Biochemist: The target is the HPr-rel-A system PqqD family peptide chaperone from Sphingomonadales.

Target sequence: MSGPRYVADAADSTLRVELDGLTALFHRPSGMTHLLAPPAPQILQVLANNPGDPSEIVSRLSQTFEVEGEEAILARLVELEASGLVWRADPGNANAEPRDRAA

Starting nanobody sequence: QVQLVESGGGSVQAGGSLRLSCAASGYTSSINRVAWFRQAPGKGDERVAVIYTYAGYTNYADSVKGRFTISQDNAKNTVYLQMNSLKPEDTALYYCASRNYGVPGDGYNNWGQGTQVTVSS

Structure prediction before any mutation:
Amino acid sequence: MSGPRYVADAADSTLRVELDGLTALFHRPSGMTHLLAPPAPQILQVLANNPGDPSEIVSRLSQTFEVEGEEAILARLVELEASGLVWRADPGNANAEPRDRAA
Amino acid sequence: QVQLVESGGGSVQAGGSLRLSCAASGYTSSINRVAWFRQAPGKGDERVAVIYTYAGYTNYADSVKGRFTISQDNAKNTVYLQMNSLKPEDTALYYCASRNYGVPGDGYNNWGQGTQVTVSS
């Protein structure tokens, strides 16, 4: 059972510089710069290719990178979401997202 | 500050097609995603389609999947909803909404006033 799917912007929306074990990432749509440690840059890269739930992300990362498991990846996704770099996909069913009409 | 204006609604017979437009103005570069919602008389709101403008990801309600297509034209700051194979149950007020990057909360922070779609048998 794999939680919600996450979405990240396409790779061309960011600029990245490797800094010996860290990644400095400029996120063009928000104008913010982030300093990211593994596996955060790798999570963003796999999501830039396709949305994914934590299980799918672990699977994609395991092809090229050692990962600690779904729980650790979910914790990183929570942090990335708080930083404004990933978002949960909107649900597809009726009334799953009530209209927010702030007056 | 984003303003959204819908157009393209009208009356059509079942089986027909319509294309709705959601024209955005203001700080359009800060839009993370745009969605189309609909509200039929006596029913709650339904999100029918969403597009993540920089991610390119789209998703649809099951009730419209395969019949409706959401798309964008960034040069015109416009999001479209192409509606094919329309049914009487698609009759509703259709409106678009957007969410900017960096806004608190989970919901949409800009709303259009809507365009009516009426599908007759």

Structural biologist: Every structure and outcome here is computed, so each verdict rests on a predicted interface rather than a measurement.

Biochemist: If a candidate with p.Tyr57Arg, p.Asp106Tyr and p.Tyr108Arg were built, would it beat the starting nanobody at binding?

Structural biologist: Probably not; it is predicted to fall far short. Originally, binder Tyr57 rests against target Val7, Pro51 and Ala89, binder Tyr108 hydrogen-bonds to target Asp90, and binder Asp106 has no stable contact. The variant cannot be placed reliably on the target. Arginine may suit the nonpolar patch at position 57 poorly, but any of the mutations could be responsible.

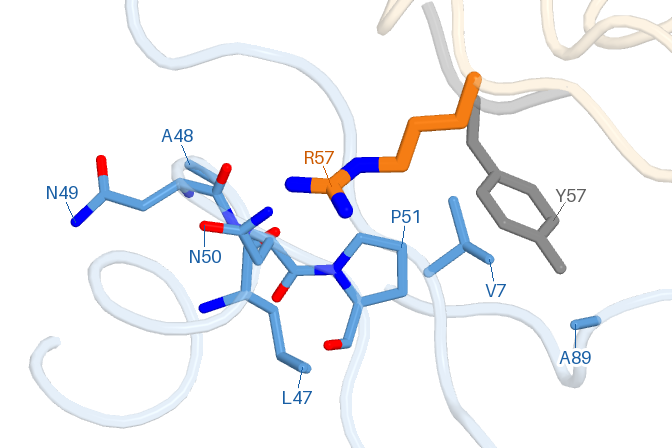
Mutation p.Tyr57Arg, overlaid on the earlier pose near target Val7, Pro51 and Ala89, with the old side chain gray, the new one orange and target residues blue. Here and below, any dashes link polar atoms that lie close in one sampled model; a bond that most other predictions lack is treated as absent in the text.

Biochemist: Will the target be bound less tightly after p.Ala55Ser?

Structural biologist: Yes, far less tightly, by prediction. Binder Ala55, in CDR2, only grazes the target loop from Val7 to Ala10, yet serine leaves no convincing complex. Perhaps the hydroxyl is awkward to accommodate, but such light contacts don't explain the loss.

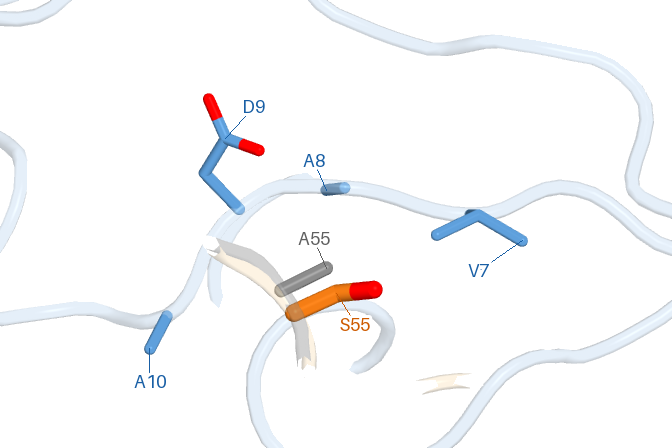
Mutation p.Ala55Ser beside target Val7, Ala8, Asp9 and Ala10.

Biochemist: Does p.Asn32Ile make this a weaker binder?

Structural biologist: Yes, much weaker in the model. Binder Asn32, in CDR1, lies against target Trp87, and with isoleucine no dependable arrangement emerges. A hydrophobic residue seems a natural partner for tryptophan, but this position may need a polar group or dislike branching near the backbone.

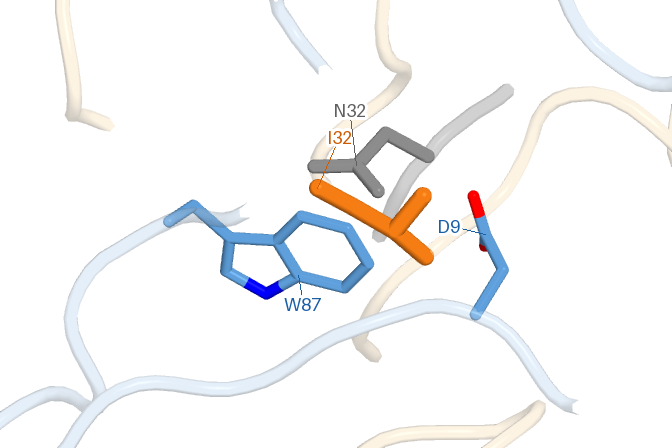
Mutation p.Asn32Ile beside target Asp9 and Trp87.

Biochemist: Suppose the starting design acquires p.Tyr54Arg. Which way would binding move?

Structural biologist: Probably nowhere; the prediction stays about flat, and the starting design remains the current lead. Either residue sits against target Asp9 and Pro29 and makes a backbone-to-backbone hydrogen bond with target Ala10. That bond needs no particular side chain, which may explain the tolerance.

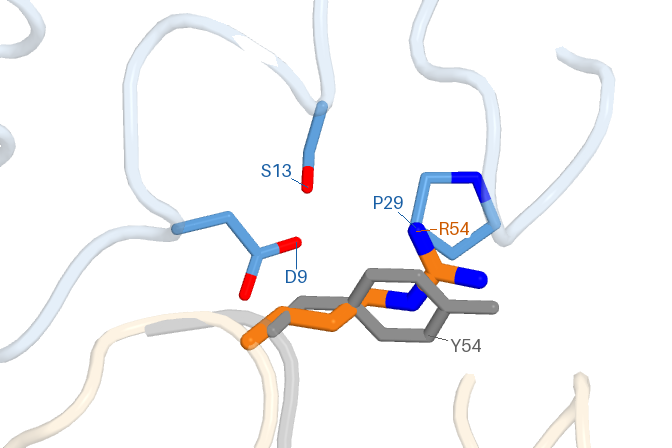
Mutation p.Tyr54Arg beside target Asp9, Ser13 and Pro29.

Biochemist: If we introduced p.Tyr27His, p.Ser30Asn and p.Asn32Gln, should we expect improvement?

Structural biologist: Yes, improvement is expected, and this candidate becomes the current lead. Binder Gln32 keeps the contact with target Trp87, and binder Asn30 brushes target Pro29, where serine had no lasting contact. Binder position 27 has no regular partner before or after. The nanobody also shifts on the target, and no single mutation can take the credit.

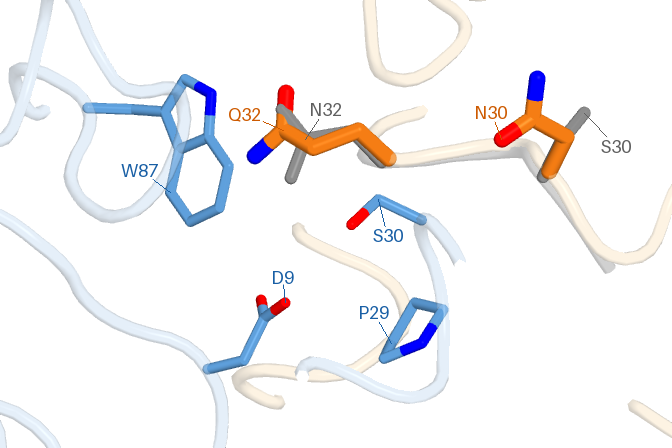
Mutations p.Asn32Gln and p.Ser30Asn beside target Asp9, Pro29, Ser30 and Trp87.

Biochemist: Would a p.Tyr57Phe variant, once built, outbind the current lead?

Structural biologist: Probably not; it is predicted to fall short. The ring still meets target Val7 and Pro51 but loses Ala89, and binder Tyr52 loses its hydrogen bond to the backbone of target Arg88. Only a hydroxyl is removed, so that group may help seat this part of CDR2.

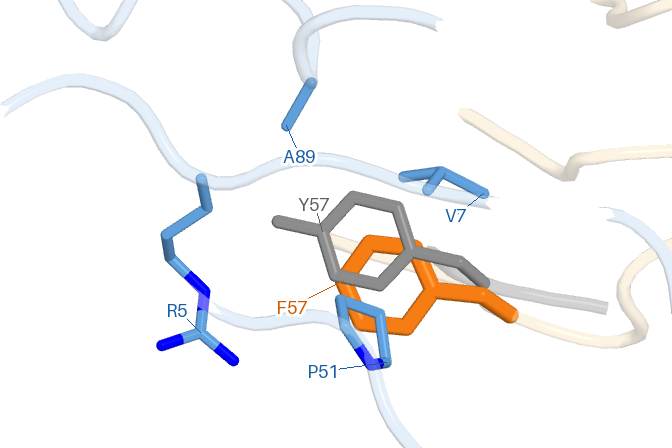
Mutation p.Tyr57Phe beside target Val7, Pro51 and Ala89.

Biochemist: Will the grip on the target loosen after p.Asn30Ser, p.Gln32Ala and p.Arg99Lys?

Structural biologist: Yes, it is predicted to loosen greatly, with no trustworthy pose. In the current lead, Gln32 leans on target Trp87, binder Asn30 skims target Pro29, and binder Arg99 has no consistent target contact. Shortening residue 32 is a plausible cause, though it isn't isolated.

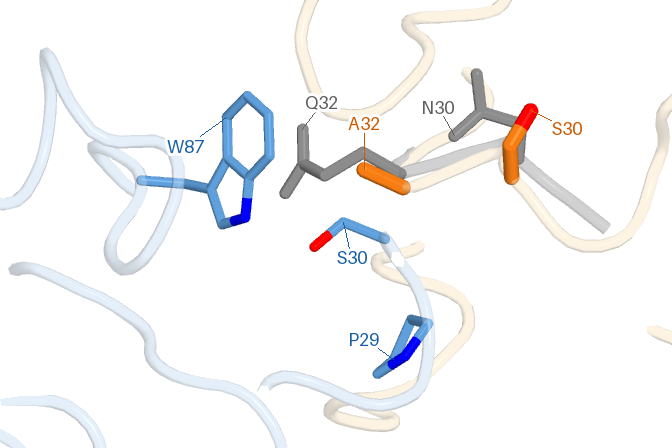
Mutations p.Gln32Ala and p.Asn30Ser beside target Pro29, Ser30 and Trp87.

Biochemist: Do p.Gln32Asp, p.Tyr52Gly and p.Tyr101Arg weaken the binder?

Structural biologist: Yes, predicted binding is far weaker, and the placement becomes uncertain. Besides binder Gln32 on target Trp87, this candidate replaces two well-connected tyrosines. Binder Tyr52 touches target Val7 and hydrogen-bonds to the Arg88 backbone. Binder Tyr101, in CDR3, hydrogen-bonds to target Asp9 and nestles among target His27, Pro29 and Trp87. Losing both rings probably removes considerable packing.

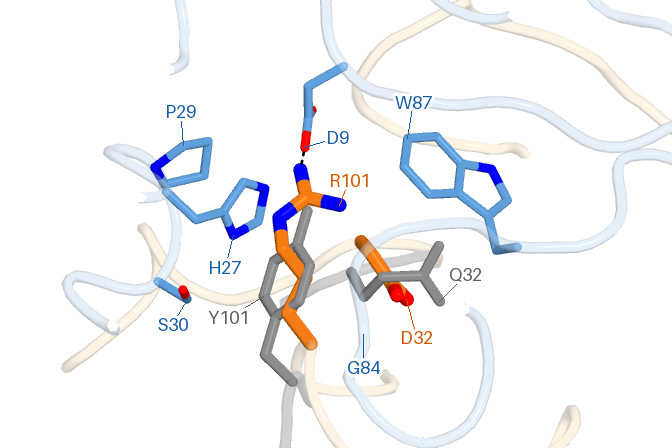
Mutations p.Tyr101Arg and p.Gln32Asp beside target Asp9, His27, Pro29 and Trp87.

Biochemist: If the current lead acquires p.Tyr54His, in which direction would binding move?

Structural biologist: Upward, the model suggests, so histidine is carried forward. It preserves the contacts with target Asp9 and Pro29 and the backbone bond to Ala10, while binder Tyr57 gains a hydrogen bond to the backbone of target Ala89. The smaller ring may let CDR2 settle more favorably.

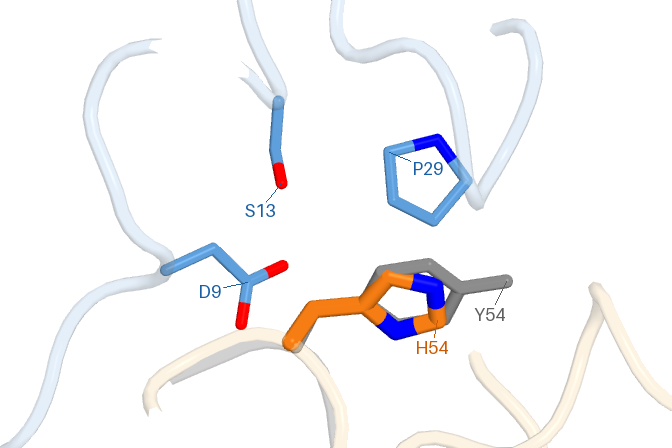
Mutation p.Tyr54His beside target Asp9, Ser13 and Pro29.

Biochemist: Should we expect a better binder from p.Tyr57Met, p.Gly107Tyr and p.Tyr108Thr?

Structural biologist: No, expect a steep decline, with no well-defined complex. Binder Tyr57 covers target Val7, Pro51 and Ala89, and methionine has neither its ring nor its hydrogen-bonding hydroxyl. Binder Gly107 and Tyr108 only graze target Glu97, although replacing a glycine could also strain CDR3.

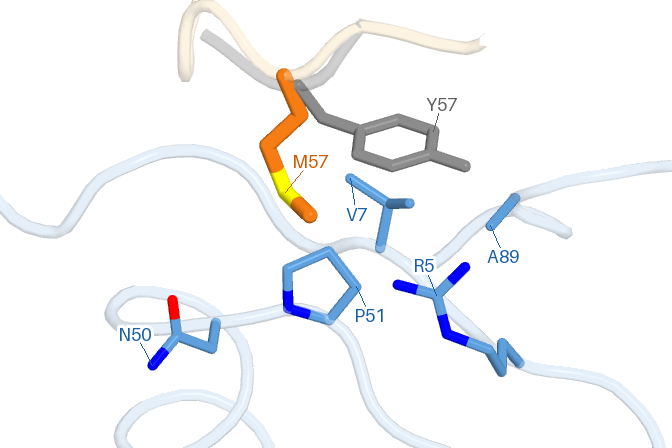
Mutation p.Tyr57Met, overlaid on the earlier pose near target Val7, Pro51 and Ala89.

Biochemist: Assuming a candidate with p.Ser29Ile, p.Arg33Lys and p.Gly56Ser were built, would it beat the current lead?

Structural biologist: Most likely, yes; it is predicted to bind better and becomes the current lead. Binder Ile29 presses against target Pro29, which serine hardly reached. Binder Lys33 forms a salt bridge with target Asp90, whereas arginine was only brushing target Trp87 and Pro91. Binder position 56 still has no stable contact.

Elsewhere, binder Asn30 gains a hydrogen bond to the backbone of target Pro29, and binder Asp45 a salt bridge with target Arg101. Binder Arg47 moves its packing from target Pro91 to Asp90, and binder Tyr57 loses its bond to target Ala89. Added nonpolar contact and charge pairing could both contribute, but their shares are unknown.

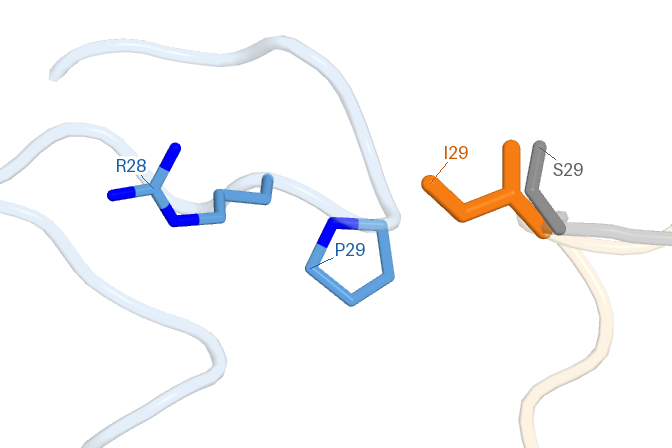
Mutation p.Ser29Ile beside target Arg28 and Pro29.

Biochemist: Will the target be held less tightly after p.Ile29Ser, p.Val50Ile and p.Tyr101Arg?

Structural biologist: Yes, far less tightly in the prediction, which finds no reliable fit. This removes binder Ile29 from target Pro29 and binder Tyr101 from its niche among target Asp9, His27, Pro29, Ser30 and Trp87. Binder Val50 has only a glancing contact with target Asp90. Arginine could in principle pair with target Asp9, but may not fill that niche as a ring does.

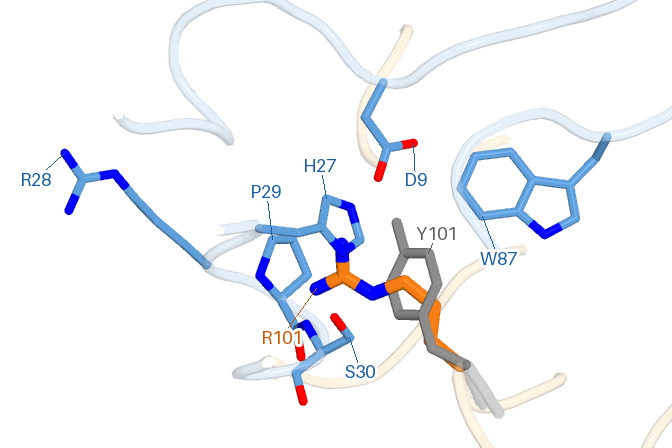
Mutation p.Tyr101Arg, overlaid on the earlier pose near target Asp9, His27, Pro29 and Trp87.

Biochemist: Do p.Gln32Asp, p.Asn59Phe and p.Tyr108Pro make for a weaker binder?

Structural biologist: Yes, a far weaker one is predicted, with no clear docking position. Binder Asn59 hydrogen-bonds to the backbone of target Asp90 and lies along Pro91 and Gly92; a phenylalanine side chain cannot make that bond. Binder Asp32 would put a charge beside target Trp87. Binder Tyr108 scarcely meets the target, but proline could distort its loop. Any of these might contribute.

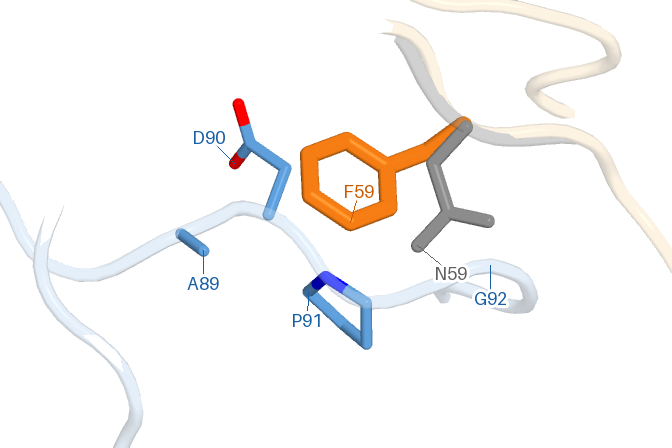
Mutation p.Asn59Phe, overlaid on the earlier pose near target Asp90, Pro91 and Gly92.

Biochemist: Imagine the current lead with p.Ile29Val, p.Tyr52Glu and p.Tyr101Phe. Where would binding go?

Structural biologist: Sharply downward, by prediction, and no credible complex remains. Binder Tyr52 hydrogen-bonds to target Asp90 and the backbone of Arg88 and Asp90, so glutamate there may be repelled. Binder Phe101 lacks a hydroxyl to offer target Asp9, and binder Val29 has less reach toward target Pro29. These effects can't be separated.

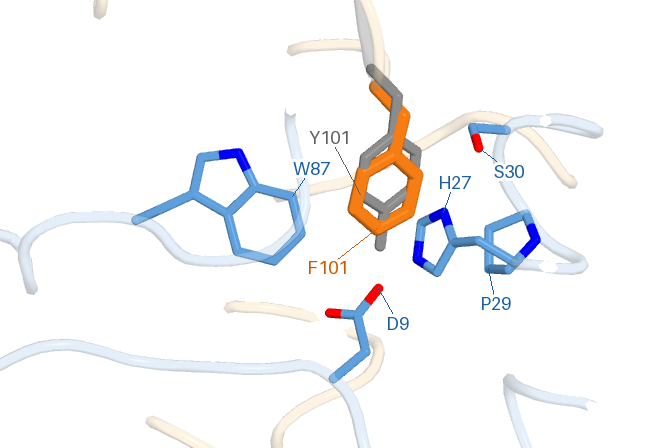
Mutation p.Tyr101Phe, overlaid on the earlier pose near target Asp9, His27, Pro29 and Trp87.

Biochemist: If we introduced p.Ile29Ser, p.Gln32Arg and p.His54Arg, should the binder improve?

Structural biologist: No, expect no meaningful change, so the current lead stays. Binder Arg32 still lies against target Trp87, and binder Arg54 keeps histidine's contacts while adding a hydrogen bond to target Ser13. However, binder Ser29 only skims target Pro29, binder Asn30 loses its bond to that residue, and binder Asp45 and Tyr95 lose their polar links to target Arg101. Gains and losses may cancel.

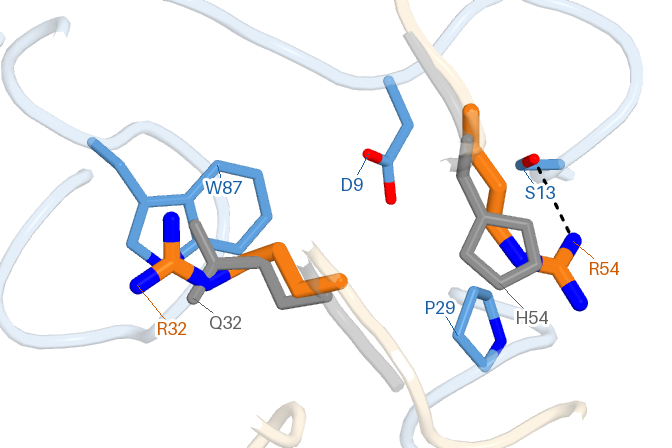
Mutations p.His54Arg and p.Gln32Arg beside target Asp9, Ser13, Pro29 and Trp87.

Biochemist: Would a candidate carrying p.Ile29Leu, p.Tyr52Arg and p.His54Phe outbind the current lead?

Structural biologist: Probably not; it falls far short in the model. Binder Arg52 forms a salt bridge with target Asp90 and touches Trp87, but gives up tyrosine's hydrogen bonds to the target backbone and its contact with target Val7. Binder Leu29 slips off target Pro29, while binder Phe54 keeps the old contacts and adds target Ser13. Binder Asn30, Asp45 and Ala61 also lose polar links. The new charge pair apparently cannot repay all that.

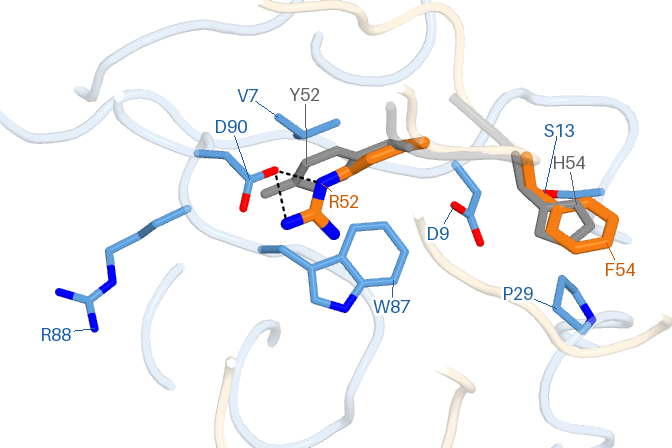
Mutations p.Tyr52Arg and p.His54Phe beside target Val7, Asp9, Ser13, Trp87 and Asp90.

Biochemist: Will binding be looser after p.Tyr57Trp, p.Asn59Ser and p.Tyr101Ser?

Structural biologist: Yes, much looser as modelled, with the pose unresolved. Binder Tyr57 and Asn59 both hydrogen-bond to the backbone of target Asp90; tryptophan may be too bulky and serine too short to do likewise. Serine at binder position 101 would also leave the niche by target Trp87 largely empty.

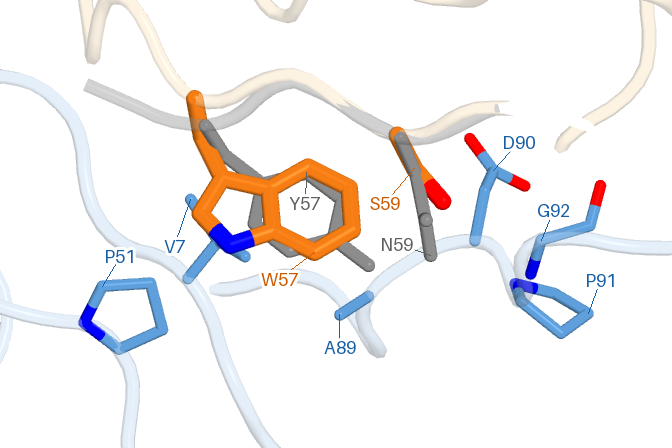
Mutations p.Tyr57Trp and p.Asn59Ser, overlaid on the earlier pose near target Val7, Ala89, Asp90 and Pro91.

Biochemist: Do p.Tyr52Lys, p.His54Asn and p.Tyr101Asn weaken the binder?

Structural biologist: Yes, it is predicted to be far weaker and cannot be positioned with confidence. The binder loses the rings of Tyr52 against target Val7 and Asp90, His54 against target Asp9 and Pro29, and Tyr101 against target His27 and Trp87. Since position 54 tolerates other residues, the tyrosines are the likelier cause.

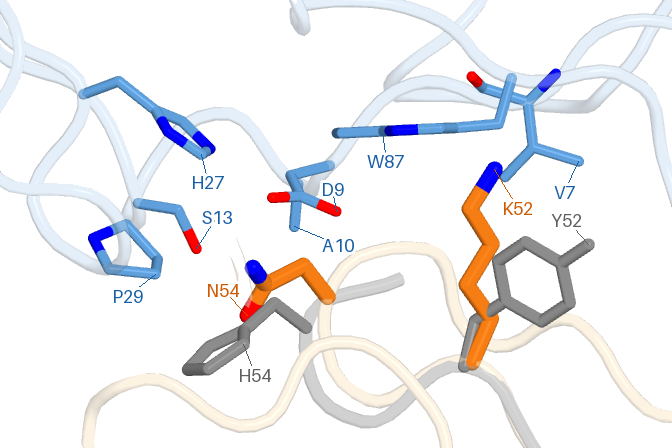
Mutations p.Tyr52Lys and p.His54Asn, overlaid on the earlier pose near target Val7, Asp9, Pro29 and Trp87.

Biochemist: Which design comes out best overall?

Structural biologist: The one carrying p.Tyr27His, p.Ser29Ile, p.Ser30Asn, p.Asn32Gln, p.Arg33Lys, p.Tyr54His and p.Gly56Ser. It is predicted to bind far better than the start, with a confidently modelled interface.

Final sequence: QVQLVESGGGSVQAGGSLRLSCAASGHTINIQKVAWFRQAPGKGDERVAVIYTHASYTNYADSVKGRFTISQDNAKNTVYLQMNSLKPEDTALYYCASRNYGVPGDGYNNWGQGTQVTVSS

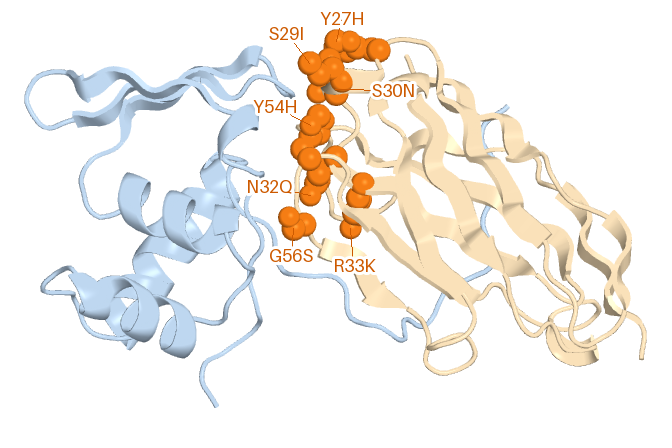
The whole final complex, with the target pale blue, the binder pale orange and side chains that differ from the start as orange spheres.

Biochemist: So what does this target want from a binder?

Structural biologist: The predictions favor tyrosines that both pack and hydrogen-bond: binder Tyr52 and Tyr57 against target Val7 and the Arg88 to Asp90 stretch, and binder Tyr101 between target Asp9 and Trp87. Only Tyr57 is changed alone, so the case for the other two rests on contacts and combined mutations.

Around target Asp90, they favor positive and polar partners, namely binder Lys33, Arg47 and Asn59. At target Pro29, they favor nonpolar Ile29 and hydrogen-bonding Asn30 from the binder. Binder position 32 suits a polar side chain that can lie against target Trp87, such as glutamine. Binder position 54 bonds through its backbone and accepts several residues, with histidine doing best. The framework contributes too, with binder Ala61 and Asp62 meeting target Gly92 and Asn93, and binder Asp45, Tyr95 and Trp111 meeting target Arg101.

In the binder, the predictions argue against isoleucine at 32, serine at 55 and phenylalanine at 57, each unfavorable on its own. Less directly, they argue against alanine or aspartate at 32, and against trading the central tyrosines for charged or small residues, even when a nearby target aspartate makes a salt bridge tempting.